# Binding a β-sheet face of a Cupriavidus adhesin

A β-sheet rich in glycine and alanine offers a binder little to grip. The site on this Cupriavidus adhesin mixes such small residues with larger nonpolar and aromatic ones, bordered by an arginine and a polar loop. The problem is to fit the helices of a 63-residue minibinder against this uneven surface without crowding it or burying unpaired polar groups.

Target sequence: MAGKDGDRRITGVAEGTAPTDAVNVNQLNRISQGIDQKFAGMDSRIRAVENRSNAGIASAMAMAGLPQAYLPNKSMVAIGAATFNGETGYALGLSRVSDNGSWIYKASGAASSRGDYGGAVGVGYQW

Starting binder sequence: DASVEELVAAVREAFGQGFEFFDRLAKKVRKAGTPDAPEKLRAIENMAKAVERDEKIMIGILQ

This is the structural model for those sequences.
Amino acid sequence: MAGKDGDRRITGVAEGTAPTDAVNVNQLNRISQGIDQKFAGMDSRIRAVENRSNAGIASAMAMAGLPQAYLPNKSMVAIGAATFNGETGYALGLSRVSDNGSWIYKASGAASSRGDYGGAVGVGYQW
Amino acid sequence: DASVEELVAAVREAFGQGFEFFDRLAKKVRKAGTPDAPEKLRAIENMAKAVERDEKIMIGILQ
């Protein structure tokens, strides 16, 4: 039989401590606030990861844009830069072509606006 | 064709010249003294560290 006077409150409930105790609204609000804070912290960390990832992509793009030596027995030093989704990357490259022109070797380093960095090496043969 | 030893020596020489260029670039950035010089110097240093590791990898591949 449903109550004719609507819902009733249970008042004067002390904070529960034992497993079989009731939980009061203040305890629930504290838990809710704690959960909200954890989600805000998670959102901040996700955004930071996104920004660092975008900066890493920018640094890779800068590395990919580096020119390389193309004449036999010549070396090249190259500088590159790129942007991606508001982040910036930088790159420096060294390359050389062998005496007879058949072999190309290169090395590069890249750094992002977020402080991450990396390198790459490559060797090519042409005929 | 060149021996492995000759190729390794050529690689070391090329990297050495590259590191000298990086040093000159850093000196120019310091001399310019622009507000973004600390960021540029940190980027150059990090890139040079990466290229130092590249040299070790390249030498290992050749041997």
């Amino acid at each position: 039989m449903a109550g004719k006077d609507g819902d009733r409150r249970i008042t004067g409930v002390a904070e529960g401590t034992a497993p079989t105790d009731a939980v009061n609204v203040n305890q629930l609000n504290r838990i809710s606030q704690g959960i909200d804070q954890k989600f805000a912290g998670m959102d901040s960390r996700i955004r930071a990861v996104e920004n660092r990832s975008n900066a890493g992509i920018a640094s890779a793009m800068a590395m990919a844009g580096l020119p390389q030596a193309y004449l036999p027995n010549k070396s090249m030093v190259a500088i590159g830069a790129a942007t991606f989704n508001g982040e910036t990357g930088y790159a420096l490259g060294l390359s050389r072509v062998s005496d007879n022109g058949s072999w190309i070797y290169k090395a590069s380093g890249a750094a992002s606006s977020r402080g991450d960095y990396g390198g790459a090496v490559g060797v090519g043969y042409q005929w | 064709d060149a021996s492995v030893e000759e190729l390794v020596a050529a690689v070391r020489e090329a990297f050495g010249q590259g590191f000298e260029f990086f040093d000159r670039l850093a000196k120019k950035v310091r001399k310019a003294g622009t507000p973004d010089a600390p960021e540029k110097l940190r980027a150059i240093e990090n890139m040079a560290k990466a290229v130092e590791r590249d040299e070790k990898i390249m030498i290992g591949i050749l041997q």

All structures and effects described here are predicted; none is measured. Each round modifies the best design so far, called the reference, and its substitutions are carried forward only if the variant ranks higher.

## Round 1: A50H and D54W

With A50H and D54W together in helix 2, the binder ranks lower than the starting design. Its Ala50 originally grazes target Gly109, Tyr117, Gly118 and Gly119, while Asp54 rests against target Ala107, Gly119 and Val121 and hydrogen-bonds to the backbone of Ser108 and Ala120. The variant cannot be placed reliably. Crowding and lost hydrogen bonds are plausible causes, but neither substitution can be blamed alone.

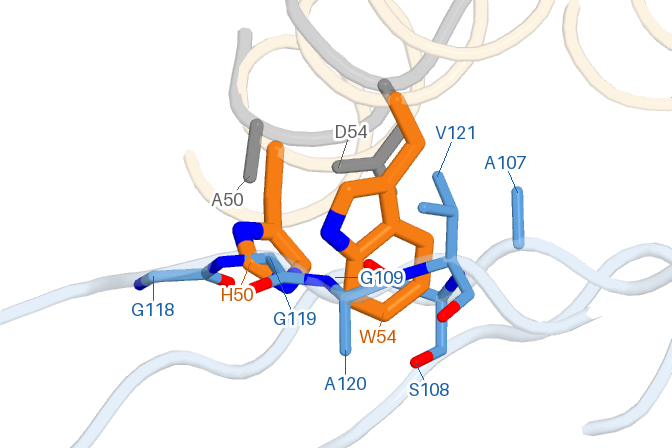
A50H and D54W, overlaid on the earlier pose near target Ser108, Gly119 and Ala120, with old side chains gray, new ones orange and target residues blue. These views use one predicted model apiece and draw its polar contacts as dashes; the text goes by what most predictions agree on, which may be fewer bonds.

## Round 2: I57V

Predicted binding is essentially unchanged by I57V in helix 2. Isoleucine only brushes target Val121, and the shorter valine has no persistent contact, so that touch appears dispensable.

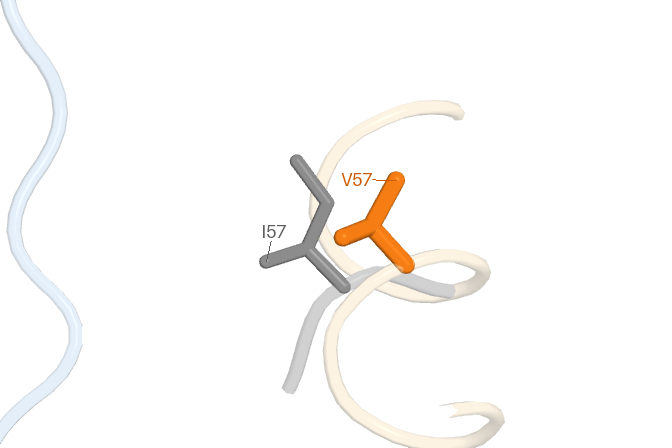
I57V, with the old binder overlaid on the new pose and no target residue near enough to draw.

## Round 3: F15Y

The helix 1 substitution F15Y is expected to hurt. Binder Phe15 lies against target Leu94 and Ala107, whereas the tyrosine variant has no dependable pose. The added hydroxyl may be costly to bury in this nonpolar patch.

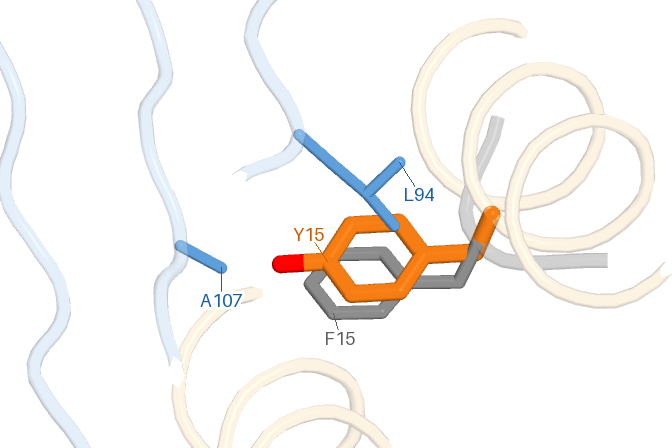
F15Y beside target Leu94 and Ala107.

## Round 4: M47K

M47K, in helix 2, comes out behind in the prediction. Binder Met47 spans neighbouring target strands, touching Tyr90, Ala91 and Leu92 on one and Gly109, Ala110 and Ala111 on the other. Lysine yields no trustworthy pose, perhaps because its charge would have to shed water against a largely nonpolar surface.

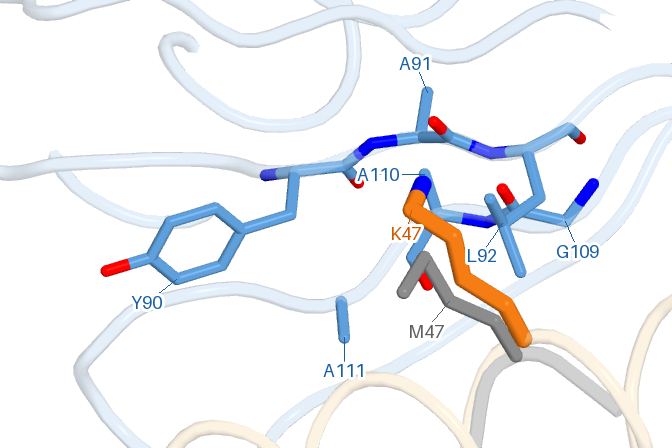
M47K, overlaid on the earlier pose near target Tyr90, Leu92 and Ala110.

## Round 5: M47L

M47L also ranks lower than the reference. Leucine keeps the position nonpolar, yet this variant cannot be confidently placed either. Hydrophobicity alone therefore seems insufficient: the unbranched, flexible methionine probably fits between target Leu92 and Ala110 in a way that branched leucine cannot.

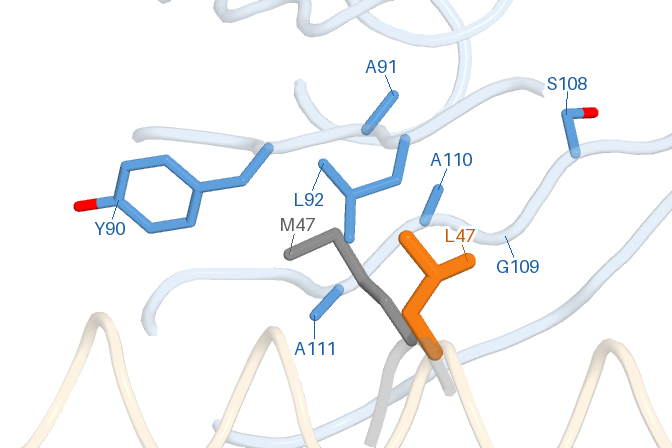
M47L, overlaid on the earlier pose near target Tyr90, Leu92 and Gly109.

## Round 6: L7M

The modelled interaction gets stronger with L7M in helix 1. Leucine has no lasting target contact, while methionine just reaches target Tyr105. Extra reach may be the benefit, although so light a touch is only a partial explanation. This variant becomes the reference.

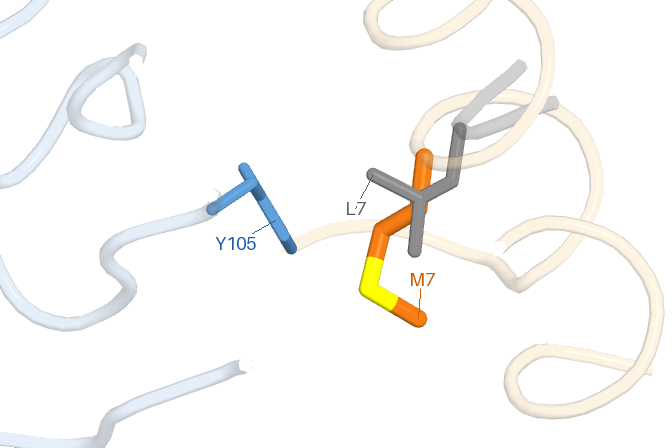
L7M beside target Tyr105.

## Round 7: A14L

Predicted binding is greatly improved by A14L in helix 1. Alanine only skims target Ser75 and Arg96; leucine settles against Leu94 and Ser95, probably filling space that a methyl group leaves empty.

Elsewhere, binder Asp1 gains a hydrogen bond to target Trp103, and binder Asn46 one to the backbone of target Gly115, while binder Val51 loses its packing against target Ser108. Leu14 joins Met7 in the reference.

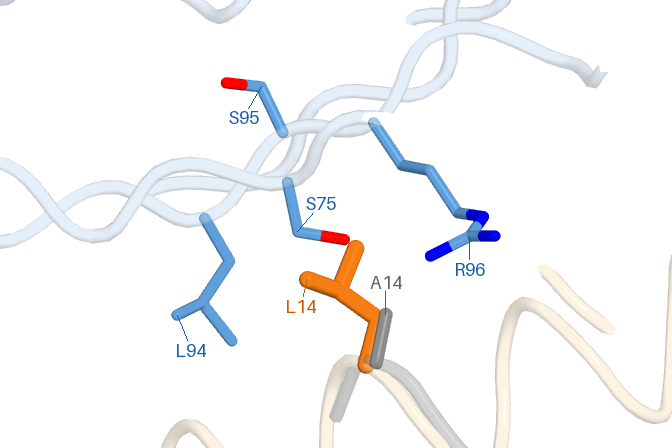
A14L among target Ser75, Leu94, Ser95 and Arg96.

## Round 8: A2M and A10E

Combining A2M in the N-terminal loop with A10E in helix 1 puts the design ahead in the prediction. Binder Ala2 has no stable contact, whereas Met2 lies against target Ser98 and Asn100. Binder Ala10 scarcely reaches target Arg96, but Glu10 packs against Arg96, Ser98 and Tyr105 and hydrogen-bonds to Tyr105 and the Asp99 backbone.

Binder Glu13 also gains a salt bridge to target Arg96, and binder Met58 meets target Val123, while the hydrogen bond from binder Asp1 disappears. Better coverage of the polar edge plausibly helps, though this round cannot divide the credit. Both substitutions enter the reference.

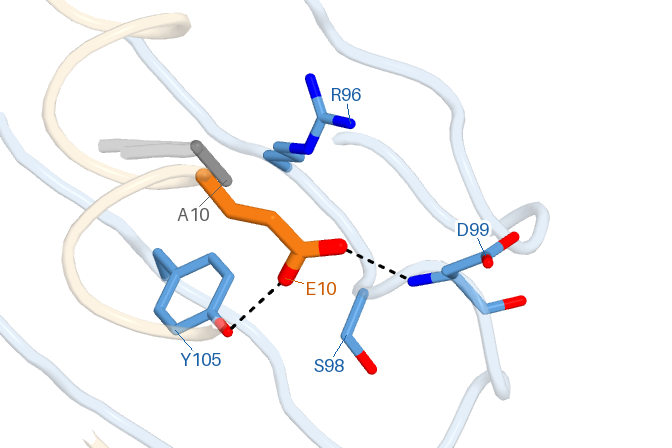
A10E among target Arg96, Ser98, Asp99 and Tyr105.

## Round 9: E10V

With E10V, the modelled interaction gets much weaker. Valine retains only the packing against target Arg96, and its side chain cannot replace glutamate's hydrogen bonds. Binder Met2 also leaves the target loop, and binder Met7 loses target Tyr105. Glu10 thus appears to anchor this end of the binder, and it stays.

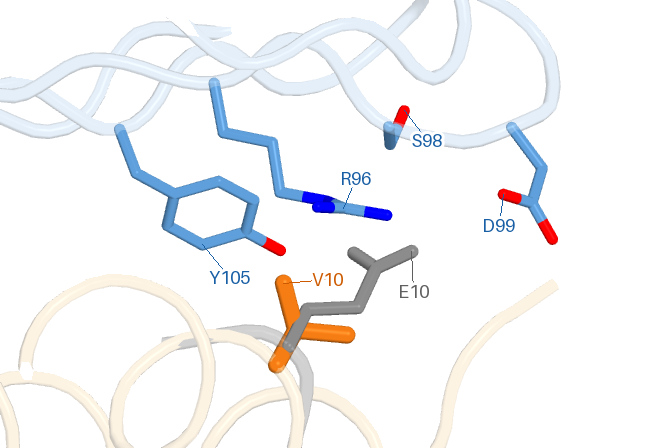
E10V with target Arg96, Ser98, Asp99 and Tyr105.

## Round 10: E13Q

E13Q, in helix 1, ranks about level with the reference. Neutral glutamine gives up the salt bridge to target Arg96 and finds no steady replacement contact. Binder Glu10 now pairs with that arginine, which may compensate, although it also sits near the like charge of target Asp99.

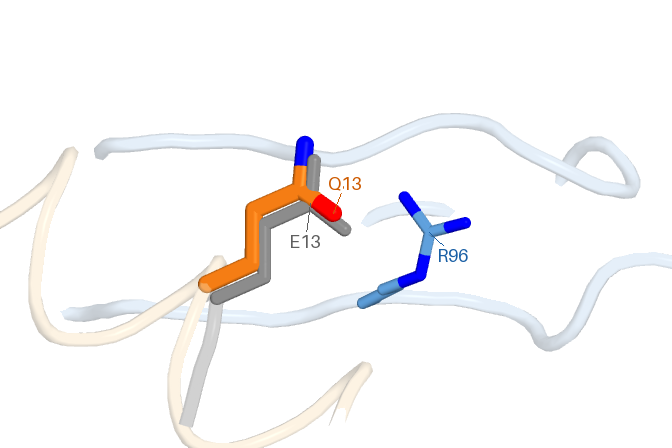
E13Q beside target Arg96.

## Round 11: V51L

The helix 2 substitution V51L leaves predicted binding much as it was. Valine lightly touches target Leu94, Ser108 and Gly109, while leucine packs against Ala107 and Ser108. Target Arg96 switches its salt bridge from binder Glu13 to Glu10. The closer packing brings no evident advantage, and Val51 stays.

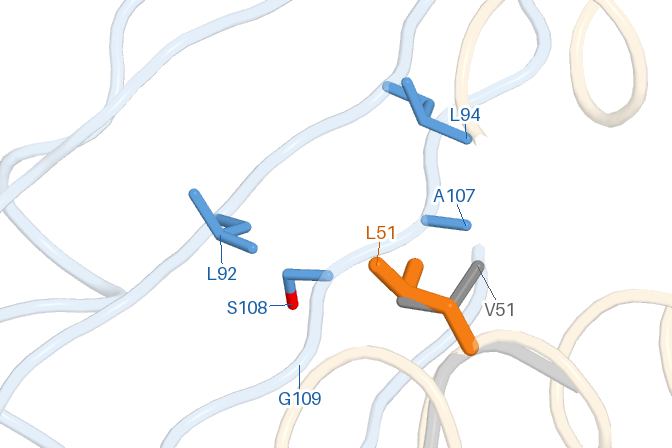
V51L near target Leu94, Ala107 and Ser108.

## Round 12: M2E and F21V

Together, M2E and F21V come out about even in the prediction. Binder Glu2 keeps methionine's contacts with target Ser98 and Asn100 and adds hydrogen bonds to Ser98 and the Asp99 backbone, but approaches Asp99's negative charge. In helix 1, binder Val21 touches target Val77 as phenylalanine does. Both substitutions could be neutral, or their effects could cancel; neither is kept.

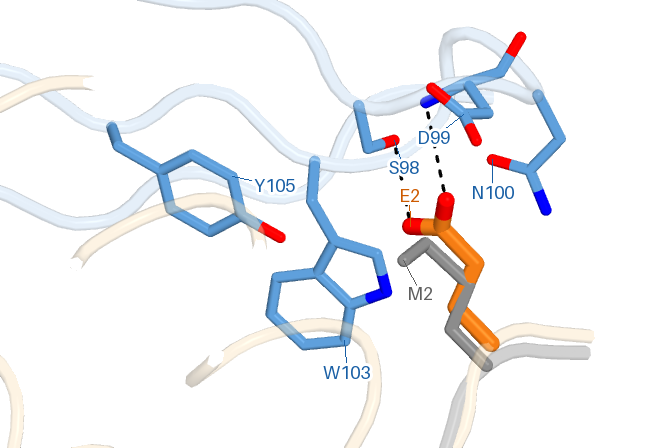
M2E near target Ser98, Asp99 and Asn100.

## Round 13: L14H

Predicted binding is sharply reduced by L14H. The reference leucine rests on target Leu94, Ser95 and Arg96. Histidine contacts Ser75, Leu94 and Ser95, hydrogen-bonding to Ser75 and the Ser95 backbone. Meanwhile, binder Met2 loses the target loop and binder Met7 loses target Trp103. The new hydrogen bonds apparently fail to repay the cost of fitting a rigid, polar ring here.

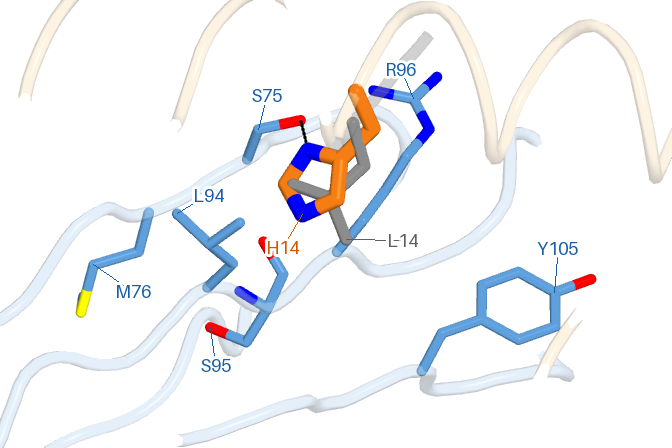
L14H among target Ser75, Leu94, Ser95 and Arg96.

## Round 14: V11F

V11F, in helix 1, falls far behind in the prediction. Valine sits against target Tyr105, and phenylalanine reaches Val123 as well. However, binder Met2 loses target Ser98 and Asn100, and binder Glu10 loses Ser98 while gaining a salt bridge to Arg96. The larger ring may disturb how the helix sits, though the contacts alone do not explain so large a drop.

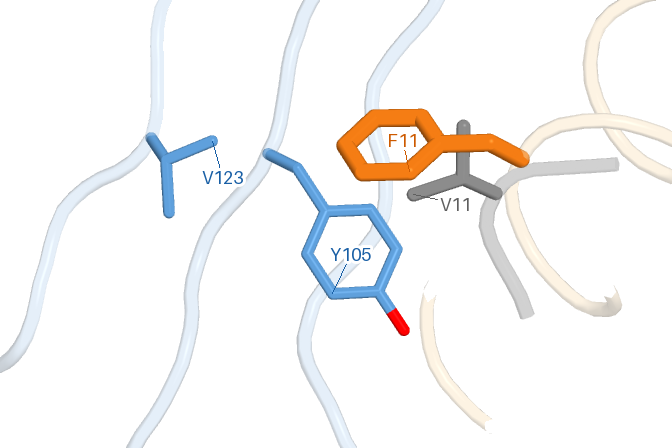
V11F beside target Tyr105 and Val123.

## Round 15: L62I

L62I, at the end of helix 2, is expected to make little difference. Leucine contacts target Val123, and isoleucine contacts Tyr105 instead. One nonpolar contact seems about as useful as the other, and the reference keeps Leu62.

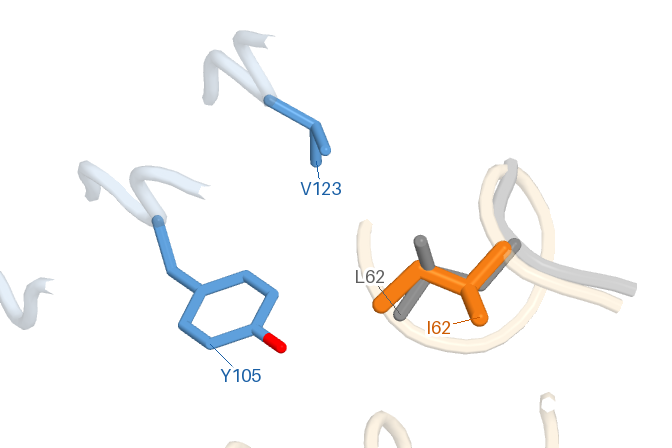
L62I with target Tyr105 and Val123.

## Round 16: R53E

The ranking hardly moves with R53E in helix 2. Neither side chain holds a steady target contact, which probably explains why reversing the charge is tolerated. Target Arg96 again trades binder Glu13 for Glu10 without apparent consequence.

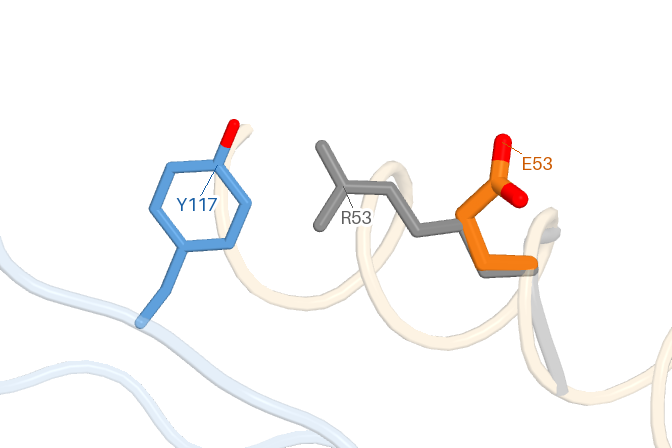
R53E near target Tyr117.

## Round 17: N46F

The modelled interaction holds steady with N46F in helix 2. Asparagine already lies against target Tyr117; phenylalanine keeps that contact and adds Gly115, while binder Lys49 loses its own contact with Tyr117. The gain and loss may offset each other, and Asn46 stays.

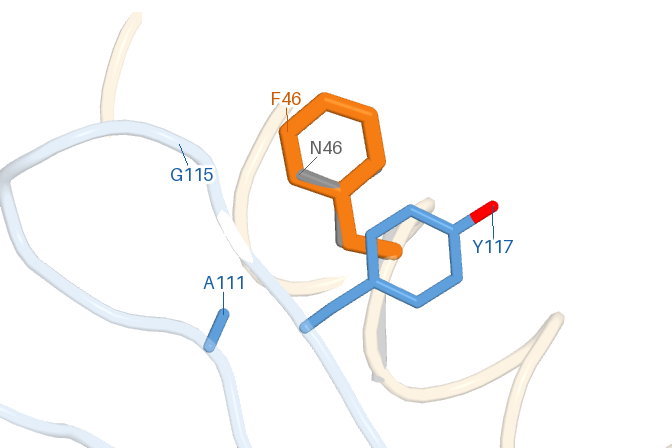
N46F near target Ala111, Gly115 and Tyr117.

## Round 18: L14M

L14M ranks alongside the reference. Methionine preserves leucine's contacts with target Leu94, Ser95 and Arg96 and extends to Tyr105. Set beside alanine and histidine, this suggests a preference for a sizeable aliphatic side chain, with some freedom of shape. Leu14 is retained.

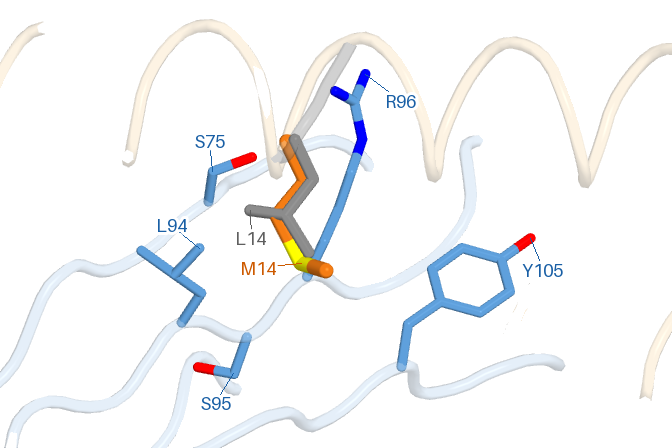
L14M among target Leu94, Ser95, Arg96 and Tyr105.

## Round 19: M7Q

Predicted binding is about unchanged with M7Q. Methionine's packing against target Trp103 and Tyr105 gives way to a hydrogen bond from glutamine to Tyr105. Binder Met2 and Glu10 lose packing against the target loop, while Glu10 pairs with target Arg96. Reaching Tyr105, which the original leucine does not steadily do, may matter more than the kind of contact.

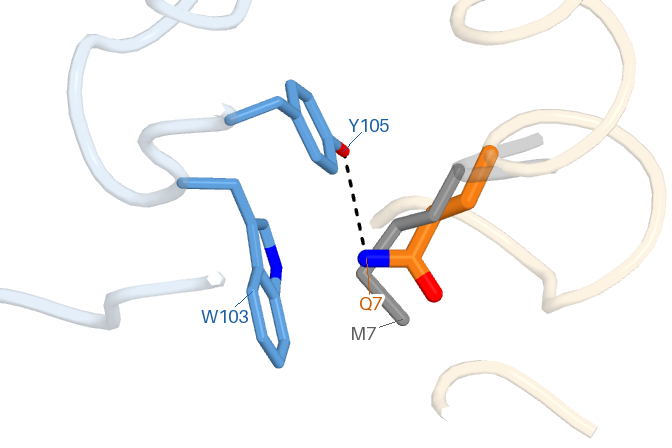
M7Q beside target Trp103 and Tyr105.

## The design with A2M, L7M, A10E and A14L

The best design is the reference established in round 8. It ranks far higher than the start, and its interface is predicted with confidence.

Final binder sequence: DMSVEEMVAEVRELFGQGFEFFDRLAKKVRKAGTPDAPEKLRAIENMAKAVERDEKIMIGILQ

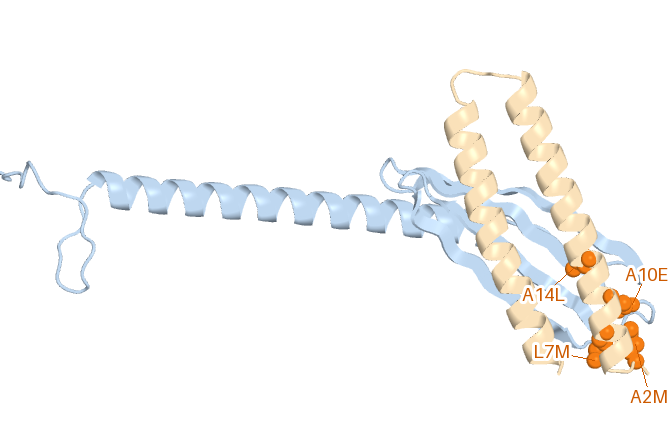
The final complex, with the target pale blue, the binder pale orange and the side chains that differ from the start as orange spheres.

## What this target wants from a binder

Along helix 1, the predictions favor well-fitted nonpolar side chains: leucine or methionine at binder position 14 against target Leu94 and Ser95, phenylalanine at 15 over Leu94 and Ala107, and compact valine at 11 against Tyr105. At the polar edge, they favor glutamate at binder position 10, hydrogen-bonded to target Tyr105 and the Asp99 backbone, and methionine or glutamine at 7 to reach Tyr105.

Along helix 2, they favor keeping binder Met47 across the strands. Small Ala50 and backbone-bonding Asp54 are also worth keeping, although they are tested only together. Binder positions 13, 46, 51, 53, 57 and 62 tolerate the substitutions tried.

The predictions argue against alanine or histidine at binder position 14, valine at 10, phenylalanine at 11, tyrosine at 15, and lysine or leucine at 47. On this sheet, a side chain's size, shape and polarity appear to matter more than simply adding contacts.